The target, a regulatory protein from Streptomyces: MQTMPIDVGRLGTFLCVVPPEPRANPETGELRKDRDGNPIYVVGVAVRQADRRRADVIDISVPAEPQGIAEGMPVLVNHLVATYWQIGDRSGIAFRASTITPAGPPAGPSASSSGNRGKSGGDA

The starting design, a 65-residue minibinder: NNAEEIYEFLSEVFKDDEEAFIMGQDIYEQIPDDKDIKEVLIELYKQYKKENGEEPSEEDIKKYQ

Predicted starting complex, target first:
Amino acid sequence: MQTMPIDVGRLGTFLCVVPPEPRANPETGELRKDRDGNPIYVVGVAVRQADRRRADVIDISVPAEPQGIAEGMPVLVNHLVATYWQIGDRSGIAFRASTITPAGPPAGPSASSSGNRGKSGGDA
Amino acid sequence: NNAEEIYEFLSEVFKDDEEAFIMGQDIYEQIPDDKDIKEVLIELYKQYKKENGEEPSEEDIKKYQ
Repeated sequence: MQTMPIDVGRLGTFLCVVPPEPRANPETGELRKDRDGNPIYVVGVAVRQADRRRADVIDISVPAEPQGIAEGMPVLVNHLVATYWQIGDRSGIAFRASTITPAGPPAGPSASSSGNRGKSGGDA
Repeated sequence: NNAEEIYEFLSEVFKDDEEAFIMGQDIYEQIPDDKDIKEVLIELYKQYKKENGEEPSEEDIKKYQ
């Protein structure tokens, strides 16, 4: 398997499309935890490059519960890593990150971009 | 069902390797209806053992098969 760090600054904004869900035993609901006692979460994220109309939806695993993440919210993905796996004639890409955080206000009915200050001093 | 059997297998064989457990779950979620999913995940386990210079547990494989 090949593991490659991803330069997230060269991608566009990431949008949450599936809110955080724990990786749990599907029968019992028991949570899988790492050796530090942190549960593992997965987040569905749409990735759109700034100059393209197409988007990809990926699942990103993180070692702790992301806080304040809701569907439709822009998010920051830190230390994104992709692993290409291949077993026989099957293959795919798995993603993980160290954290996923809100790119704007925390989850709630007022989750908007009104706090963005990109136009001060004639910046375009 | 398949999801529980797979979760329990990955939890046992990767009990000390969080990244390997996550990889196994991600593979299953990407090809959940693959008729050979058990063989795929056994091969993943063998690949991780080989990368660590270890021998896979034949007992753990037999319990899953």

The site combined a patch of target strands, carrying Thr83, Trp85, Ile87 and Ala94, with a loop running from Arg23 to Arg35. The target's Arg23, Arg32, Arg90 and Arg96 supplied positive charge. The binder's first helix lay against the loop, its second reached across loop and strands, and its third met the target's Ile87 and Met1. All structures and changes in binding described here were predicted, and none was measured.

## Round 1: N1S

N1S was expected to hurt binding. The binder's terminal Asn1 had no consistent target contact, and the serine variant could not be placed reliably, so the contacts offered no explanation.

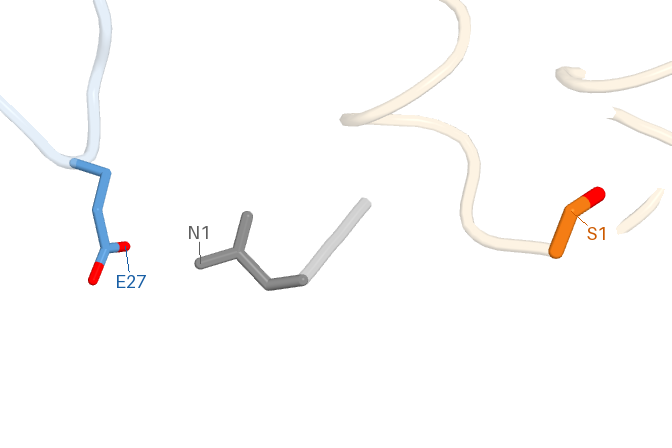
N1S laid onto the earlier pose near target Glu27, with the old side chain gray, the new one orange and target residues blue. In every panel, a dashed line is a polar contact in that particular model; the description keeps to bonds found in a majority of the models.

## Round 2: I22L/Q30F

The prediction for I22L/Q30F, both in helix 2, was that it would hurt. Gln30 had rested against the target's Trp85, hydrogen bonding to it and to the Ile93 backbone. In a different pose, Phe30 met the target's Arg23, Ser61, Ala94 and Arg96 instead, while position 22 lost target Ile40. Removing the glutamine's amide may have mattered, though neither edit was isolated here.

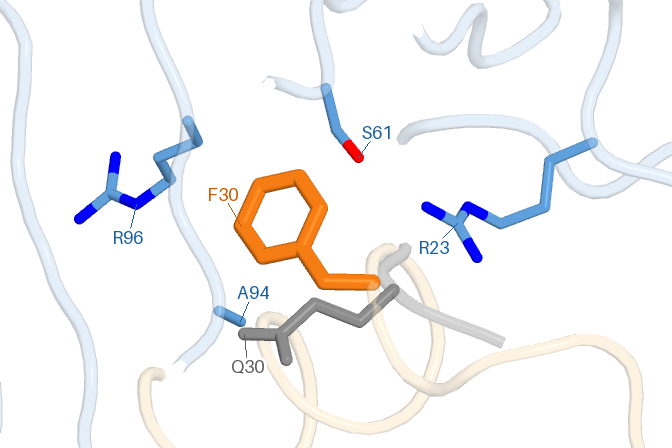
Q30F with target Arg23, Ser61, Ala94 and Arg96, the old binder laid onto the new pose.

## Round 3: F21Q/I27L

F21Q/I27L was also expected to hurt. Phe21 had leaned on the target's Arg32, and Ile27 on its Trp85. The variant had no dependable pose, so disruption of those contacts remained only a plausible cause.

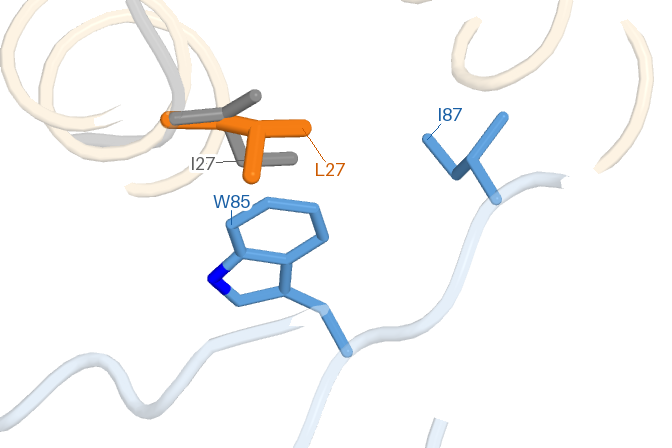
I27L laid onto the earlier pose beside target Trp85 and Ile87.

## Round 4: E18D/L44Y

E18D/L44Y was expected to help, and it became the working design. Glu18 had sat near the target's like-charged Asp34, whereas the shorter Asp18 made no lasting contact in this model. In helix 3, position 44 traded target Met1 for Ile87, and Gln47 gained a hydrogen bond to the target's Gln86 backbone. Less repulsion, a broader aromatic side chain or both could have contributed.

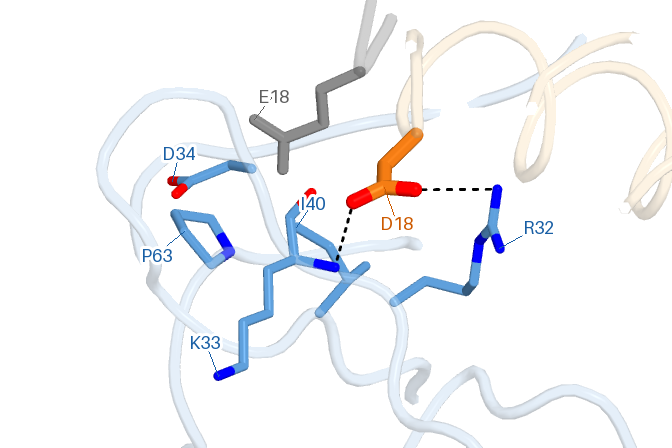
E18D among target Arg32, Lys33, Asp34 and Ile40.

## Round 5: F21D/I22Y

Together, F21D/I22Y were predicted to hurt badly. Phe21 had no regular partner at this stage, and Ile22 only grazed the target's Arg32 and Arg96. Such sparse contacts did not explain the loss, and the variant's placement was uncertain.

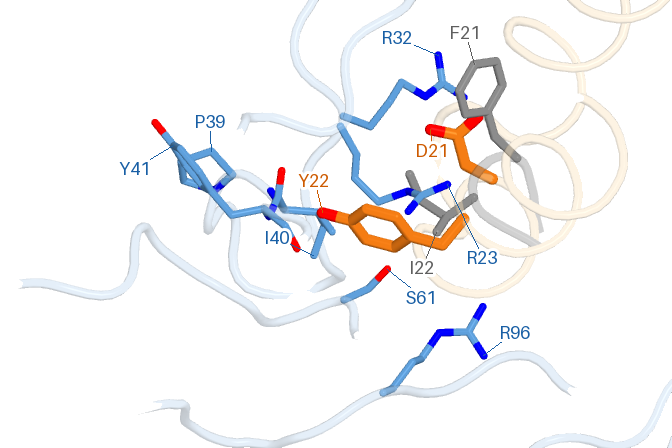
F21D/I22Y laid onto the earlier pose near target Arg32, Ile40 and Arg96.

## Round 6: E4I/Y44M

E4I/Y44M was expected to do considerable harm. Tyr44 had lain against the target's Ile87, while Glu4 in helix 1 had no stable contact. Losing the ring may have been costly, but no trustworthy pose emerged and the two effects could not be separated.

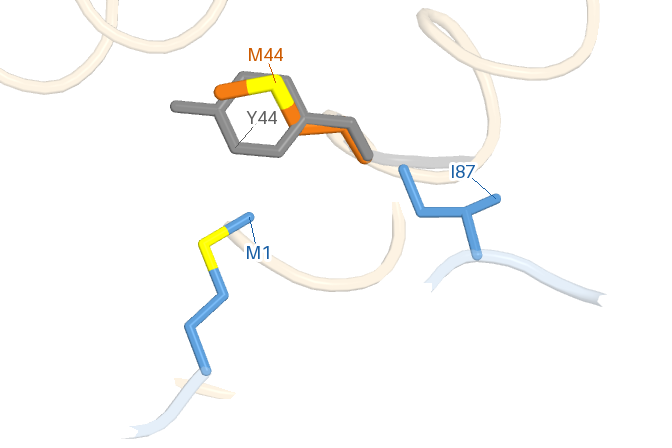
Y44M laid onto the earlier pose beside target Met1 and Ile87.

## Round 7: I22L

On its own, I22L was expected to hurt. Faint contacts with the target's Arg32 and Arg96 gave way to a faint one with its Ile40. Isoleucine's branching near the backbone may fit better here, although the contacts said little.

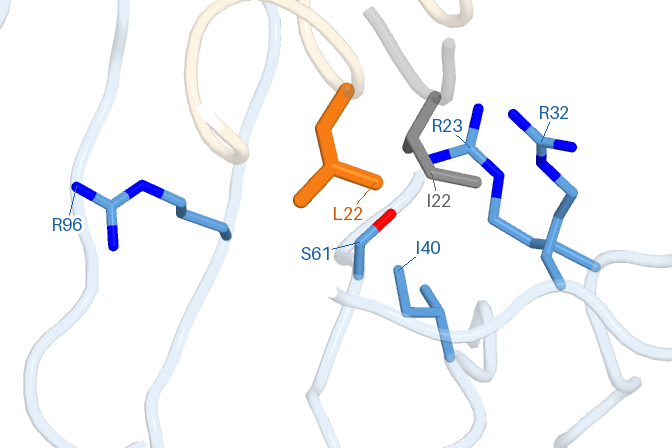
I22L with target Arg32, Ile40 and Arg96.

## Round 8: M23L/Q25L

M23L/Q25L was predicted to help and joined the working design. Leu23 kept the methionine's contacts with target Met1, Thr83 and Trp85. Gln25 had lacked a partner, but Leu25 reached the target's Arg23, whose long carbon stem can support a nonpolar neighbor.

The pose shifted too: Tyr7 gained target Ala24 and Asn25, Ser11 gained a backbone hydrogen bond with target Arg32, and Gln47 lost its bond. Any benefit could thus have come partly through helix 1.

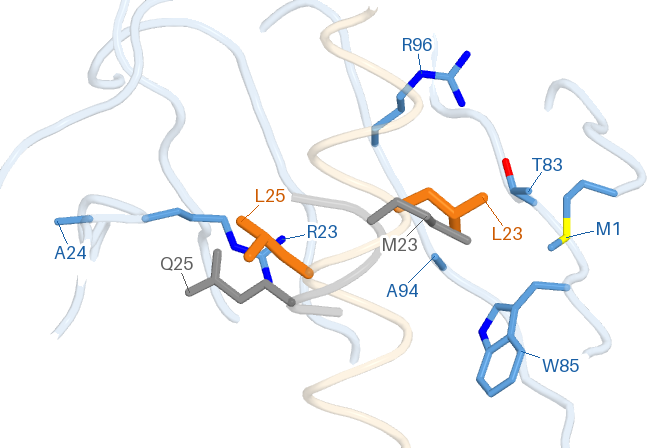
M23L/Q25L with target Met1, Arg23, Thr83 and Trp85.

## Round 9: E4N/S11E

In helix 1, E4N/S11E was expected to hurt. Asn4 replaced a like-charge pairing with target Glu27 by hydrogen bonds to that residue and target Asn25. Glu11, however, only brushed the target's Arg32 and lacked the serine's backbone hydrogen bond, a loss that may have outweighed the new bonds.

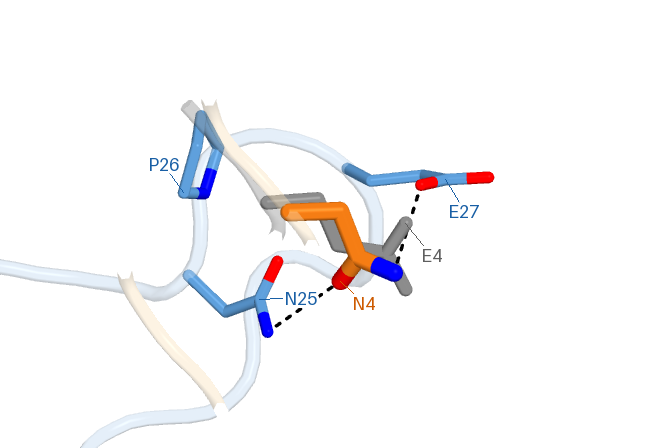
E4N beside target Asn25, Pro26 and Glu27.

## Round 10: F21V/I31V

F21V/I31V was predicted to hurt a great deal. Val31, in the loop after helix 2, kept target Arg90 and added Trp85. But Val21 lost target Arg32, as did the backbone hydrogen bonds from Ser11 and Phe14. The large Phe21 ring may have helped hold that arginine in place.

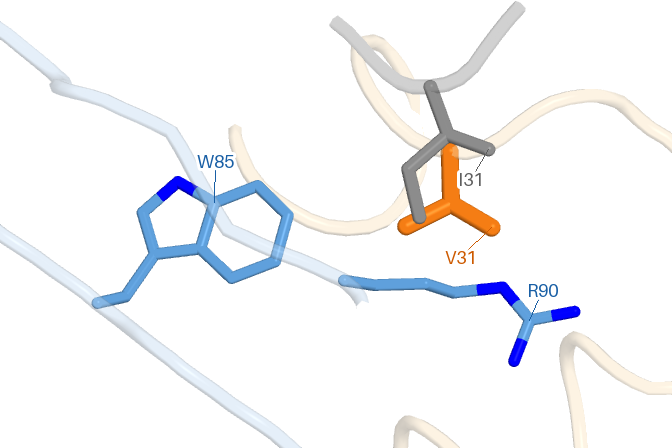
I31V beside target Trp85 and Arg90.

## Round 11: E29L

The single edit E29L was expected to hurt. Glu29 in helix 2 had formed a salt bridge with the target's Arg23, which the uncharged leucine scarcely reached. The negative charge was probably what made this position useful.

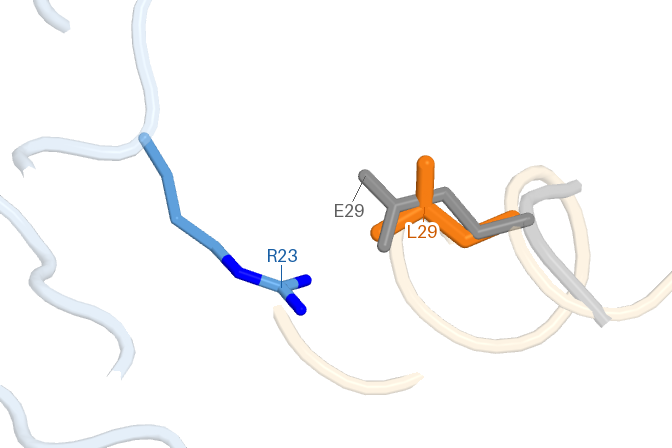
E29L beside target Arg23.

## Round 12: L23F

L23F was expected to hurt severely. Phe23 kept the target's Met1, Thr83 and Trp85 and added Ala94, yet Glu4, Tyr7 and Phe14 each lost a contact with the target loop. Extra bulk against the strands may have kept helix 1 from seating fully.

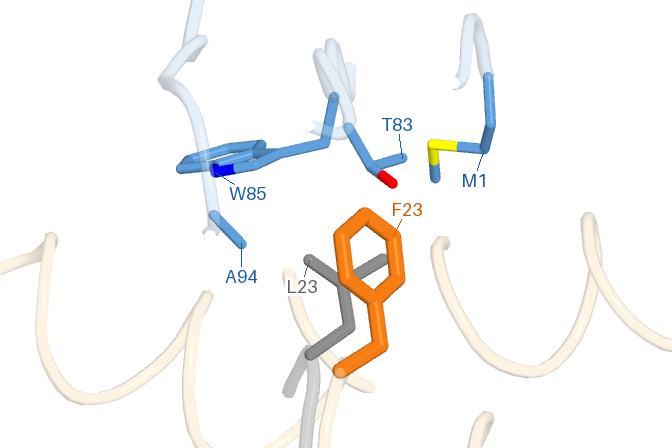
L23F with target Met1, Thr83, Trp85 and Ala94.

## Round 13: D17G/F21I

Substantial harm was expected from D17G/F21I. The loop residue Asp17 had skimmed the target's Arg32, and Phe21 had rested on it. The variant could not be positioned with confidence, leaving a floppier loop and the missing ring as possible causes.

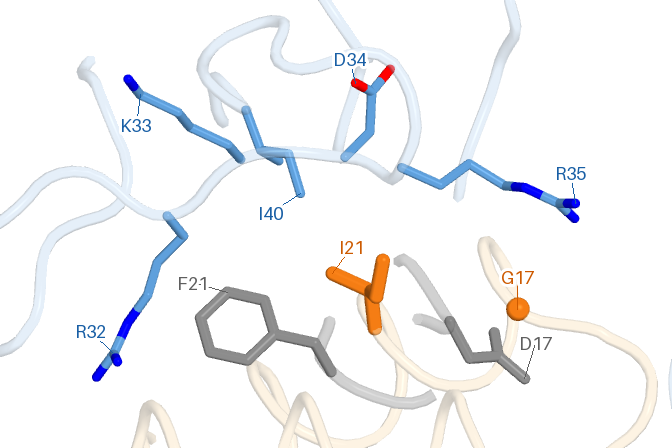
D17G/F21I near target Arg32, Asp34 and Ile40.

## Round 14: L25F/E43I

L25F/E43I was predicted to hurt markedly. Phe25 still met target Arg23, and Ile43 still met target Ile87. Elsewhere Tyr7 and Asp18 gained contacts, while Ser11 lost its bond to target Arg32 and Leu23 left target Met1. These mixed changes did not clearly account for the size of the effect.

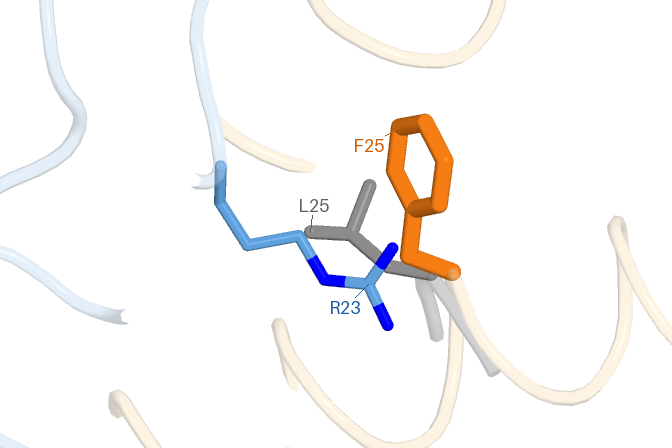
L25F beside target Arg23.

## Round 15: L23R/E51Y

The expectation for L23R/E51Y was that it would hurt. The binder's new Arg23 kept target Thr83 but lost Met1 and Trp85, suggesting that a charge suited this largely nonpolar patch poorly. Tyr51 in helix 3 also gave up a marginal contact with target Met1.

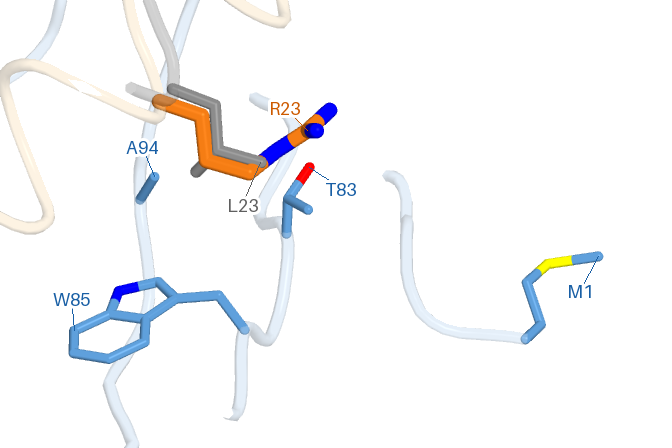
L23R with target Met1, Thr83, Trp85 and Ala94.

## Round 16: I31L

I31L was expected to help and was carried into the working design. Leu31 retained the target's Arg90 and also reached its Trp85, probably covering more of the indole ring. Valine had reached both in round 10, but F21V may have masked any benefit there.

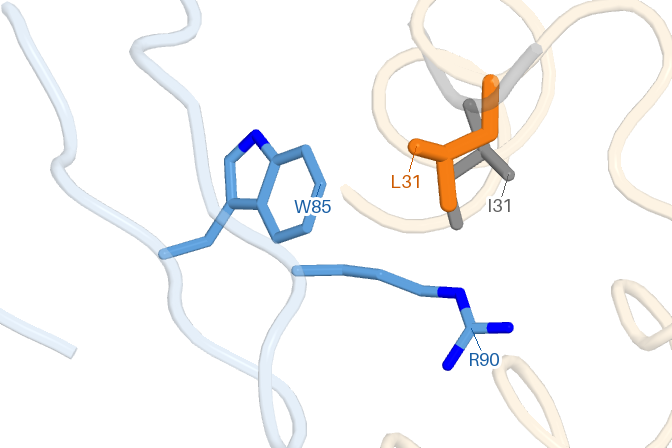
I31L beside target Trp85 and Arg90.

## Round 17: E4A

E4A was predicted to hurt greatly. Glu4 had lain against the target's Glu27 despite their shared charge, and alanine found no partner. The pose shifted, Ala3 and Tyr7 left target Pro26, and Ser11 lost its bond to target Arg32. The longer side chain apparently contributed more than any repulsion cost.

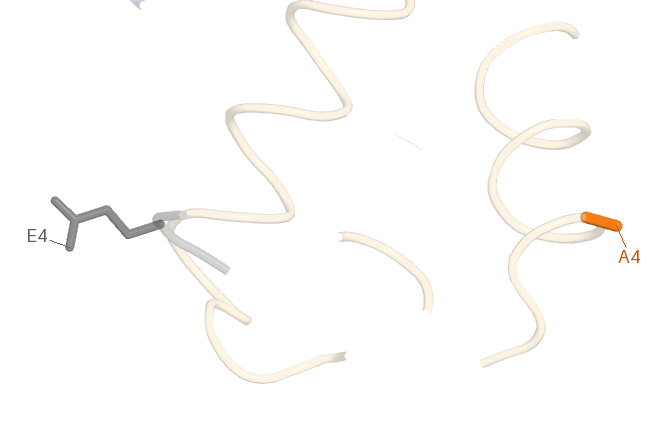
E4A with the old binder laid onto the new pose and no target residue close enough to draw.

## Round 18: L25M/I27F

L25M/I27F was expected to do serious harm. Met25 stayed on target Arg23 and Phe27 on target Trp85, and Phe21 and Ile22 gained contacts. However, Gln30 lost its hydrogen bond to that tryptophan, and Ser11 and Asp18 lost theirs to the target loop. Crowding by Phe27 was one possible cause, though it was not tested alone.

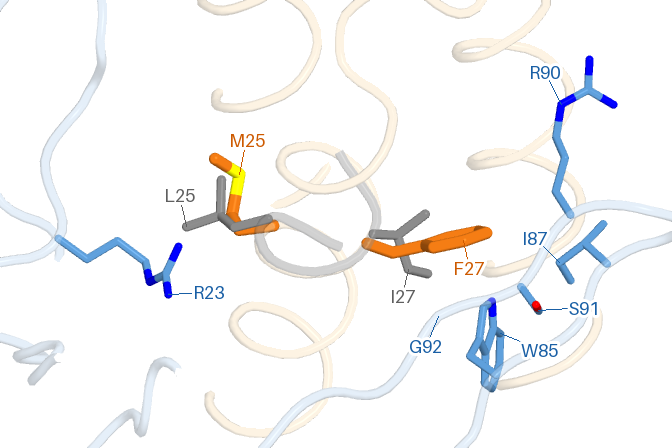
L25M/I27F with target Arg23, Trp85, Ile87 and Arg90.

## The final design

The best design came from round 16: NNAEEIYEFLSEVFKDDDEAFILGLDIYEQLPDDKDIKEVLIEYYKQYKKENGEEPSEEDIKKYQ

It carried E18D/M23L/Q25L/I31L/L44Y and was predicted to bind far better than the start, with a confidently modelled interface. In that model Asp18 formed a salt bridge with target Arg32 but lay near target Asp34, so relief of repulsion was at best a partial account of round 4.

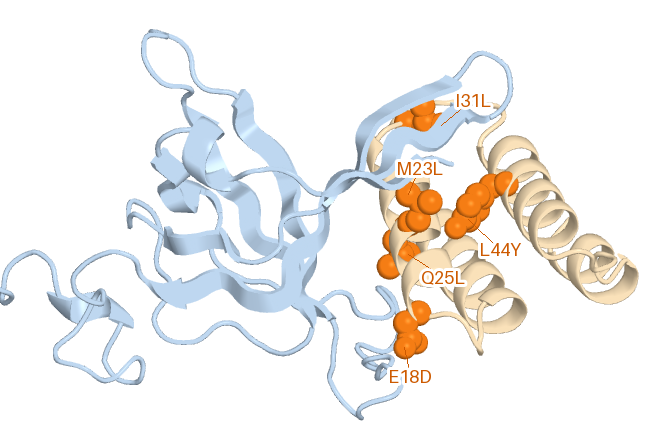
The final complex, with the target pale blue, the binder pale orange and side chains that differ from the start as orange spheres.

## What this target wants

Around the target's Trp85, the predictions favored medium-sized aliphatic side chains at binder Leu23, Ile27 and Leu31, with Gln30 supplying hydrogen bonds. The best design also placed Tyr44 against target Met1 and Ile87, and Ile22 against target Ile40.

The target's arginines were best met with both acidic and nonpolar partners. Its Arg23 took binder Asp26, Glu29 and Leu25, its Arg32 took binder Asp18 and Phe21, and its Arg90 took binder Asp34, Asp36 and Leu31. Binder Glu19 paired with target Arg96. Along the target loop, the favored arrangement kept binder Glu4 and Tyr7, plus backbone hydrogen bonds involving Ser11 and Phe14.

The predictions argued against an aromatic ring, and possibly a charge, at binder position 23, against leucine at 22 or 29, and against alanine at 4. Every variant replacing Phe21 also fared worse, though always alongside another edit. Above all, they disfavored gaining a local contact while loosening helix 1 from the target loop.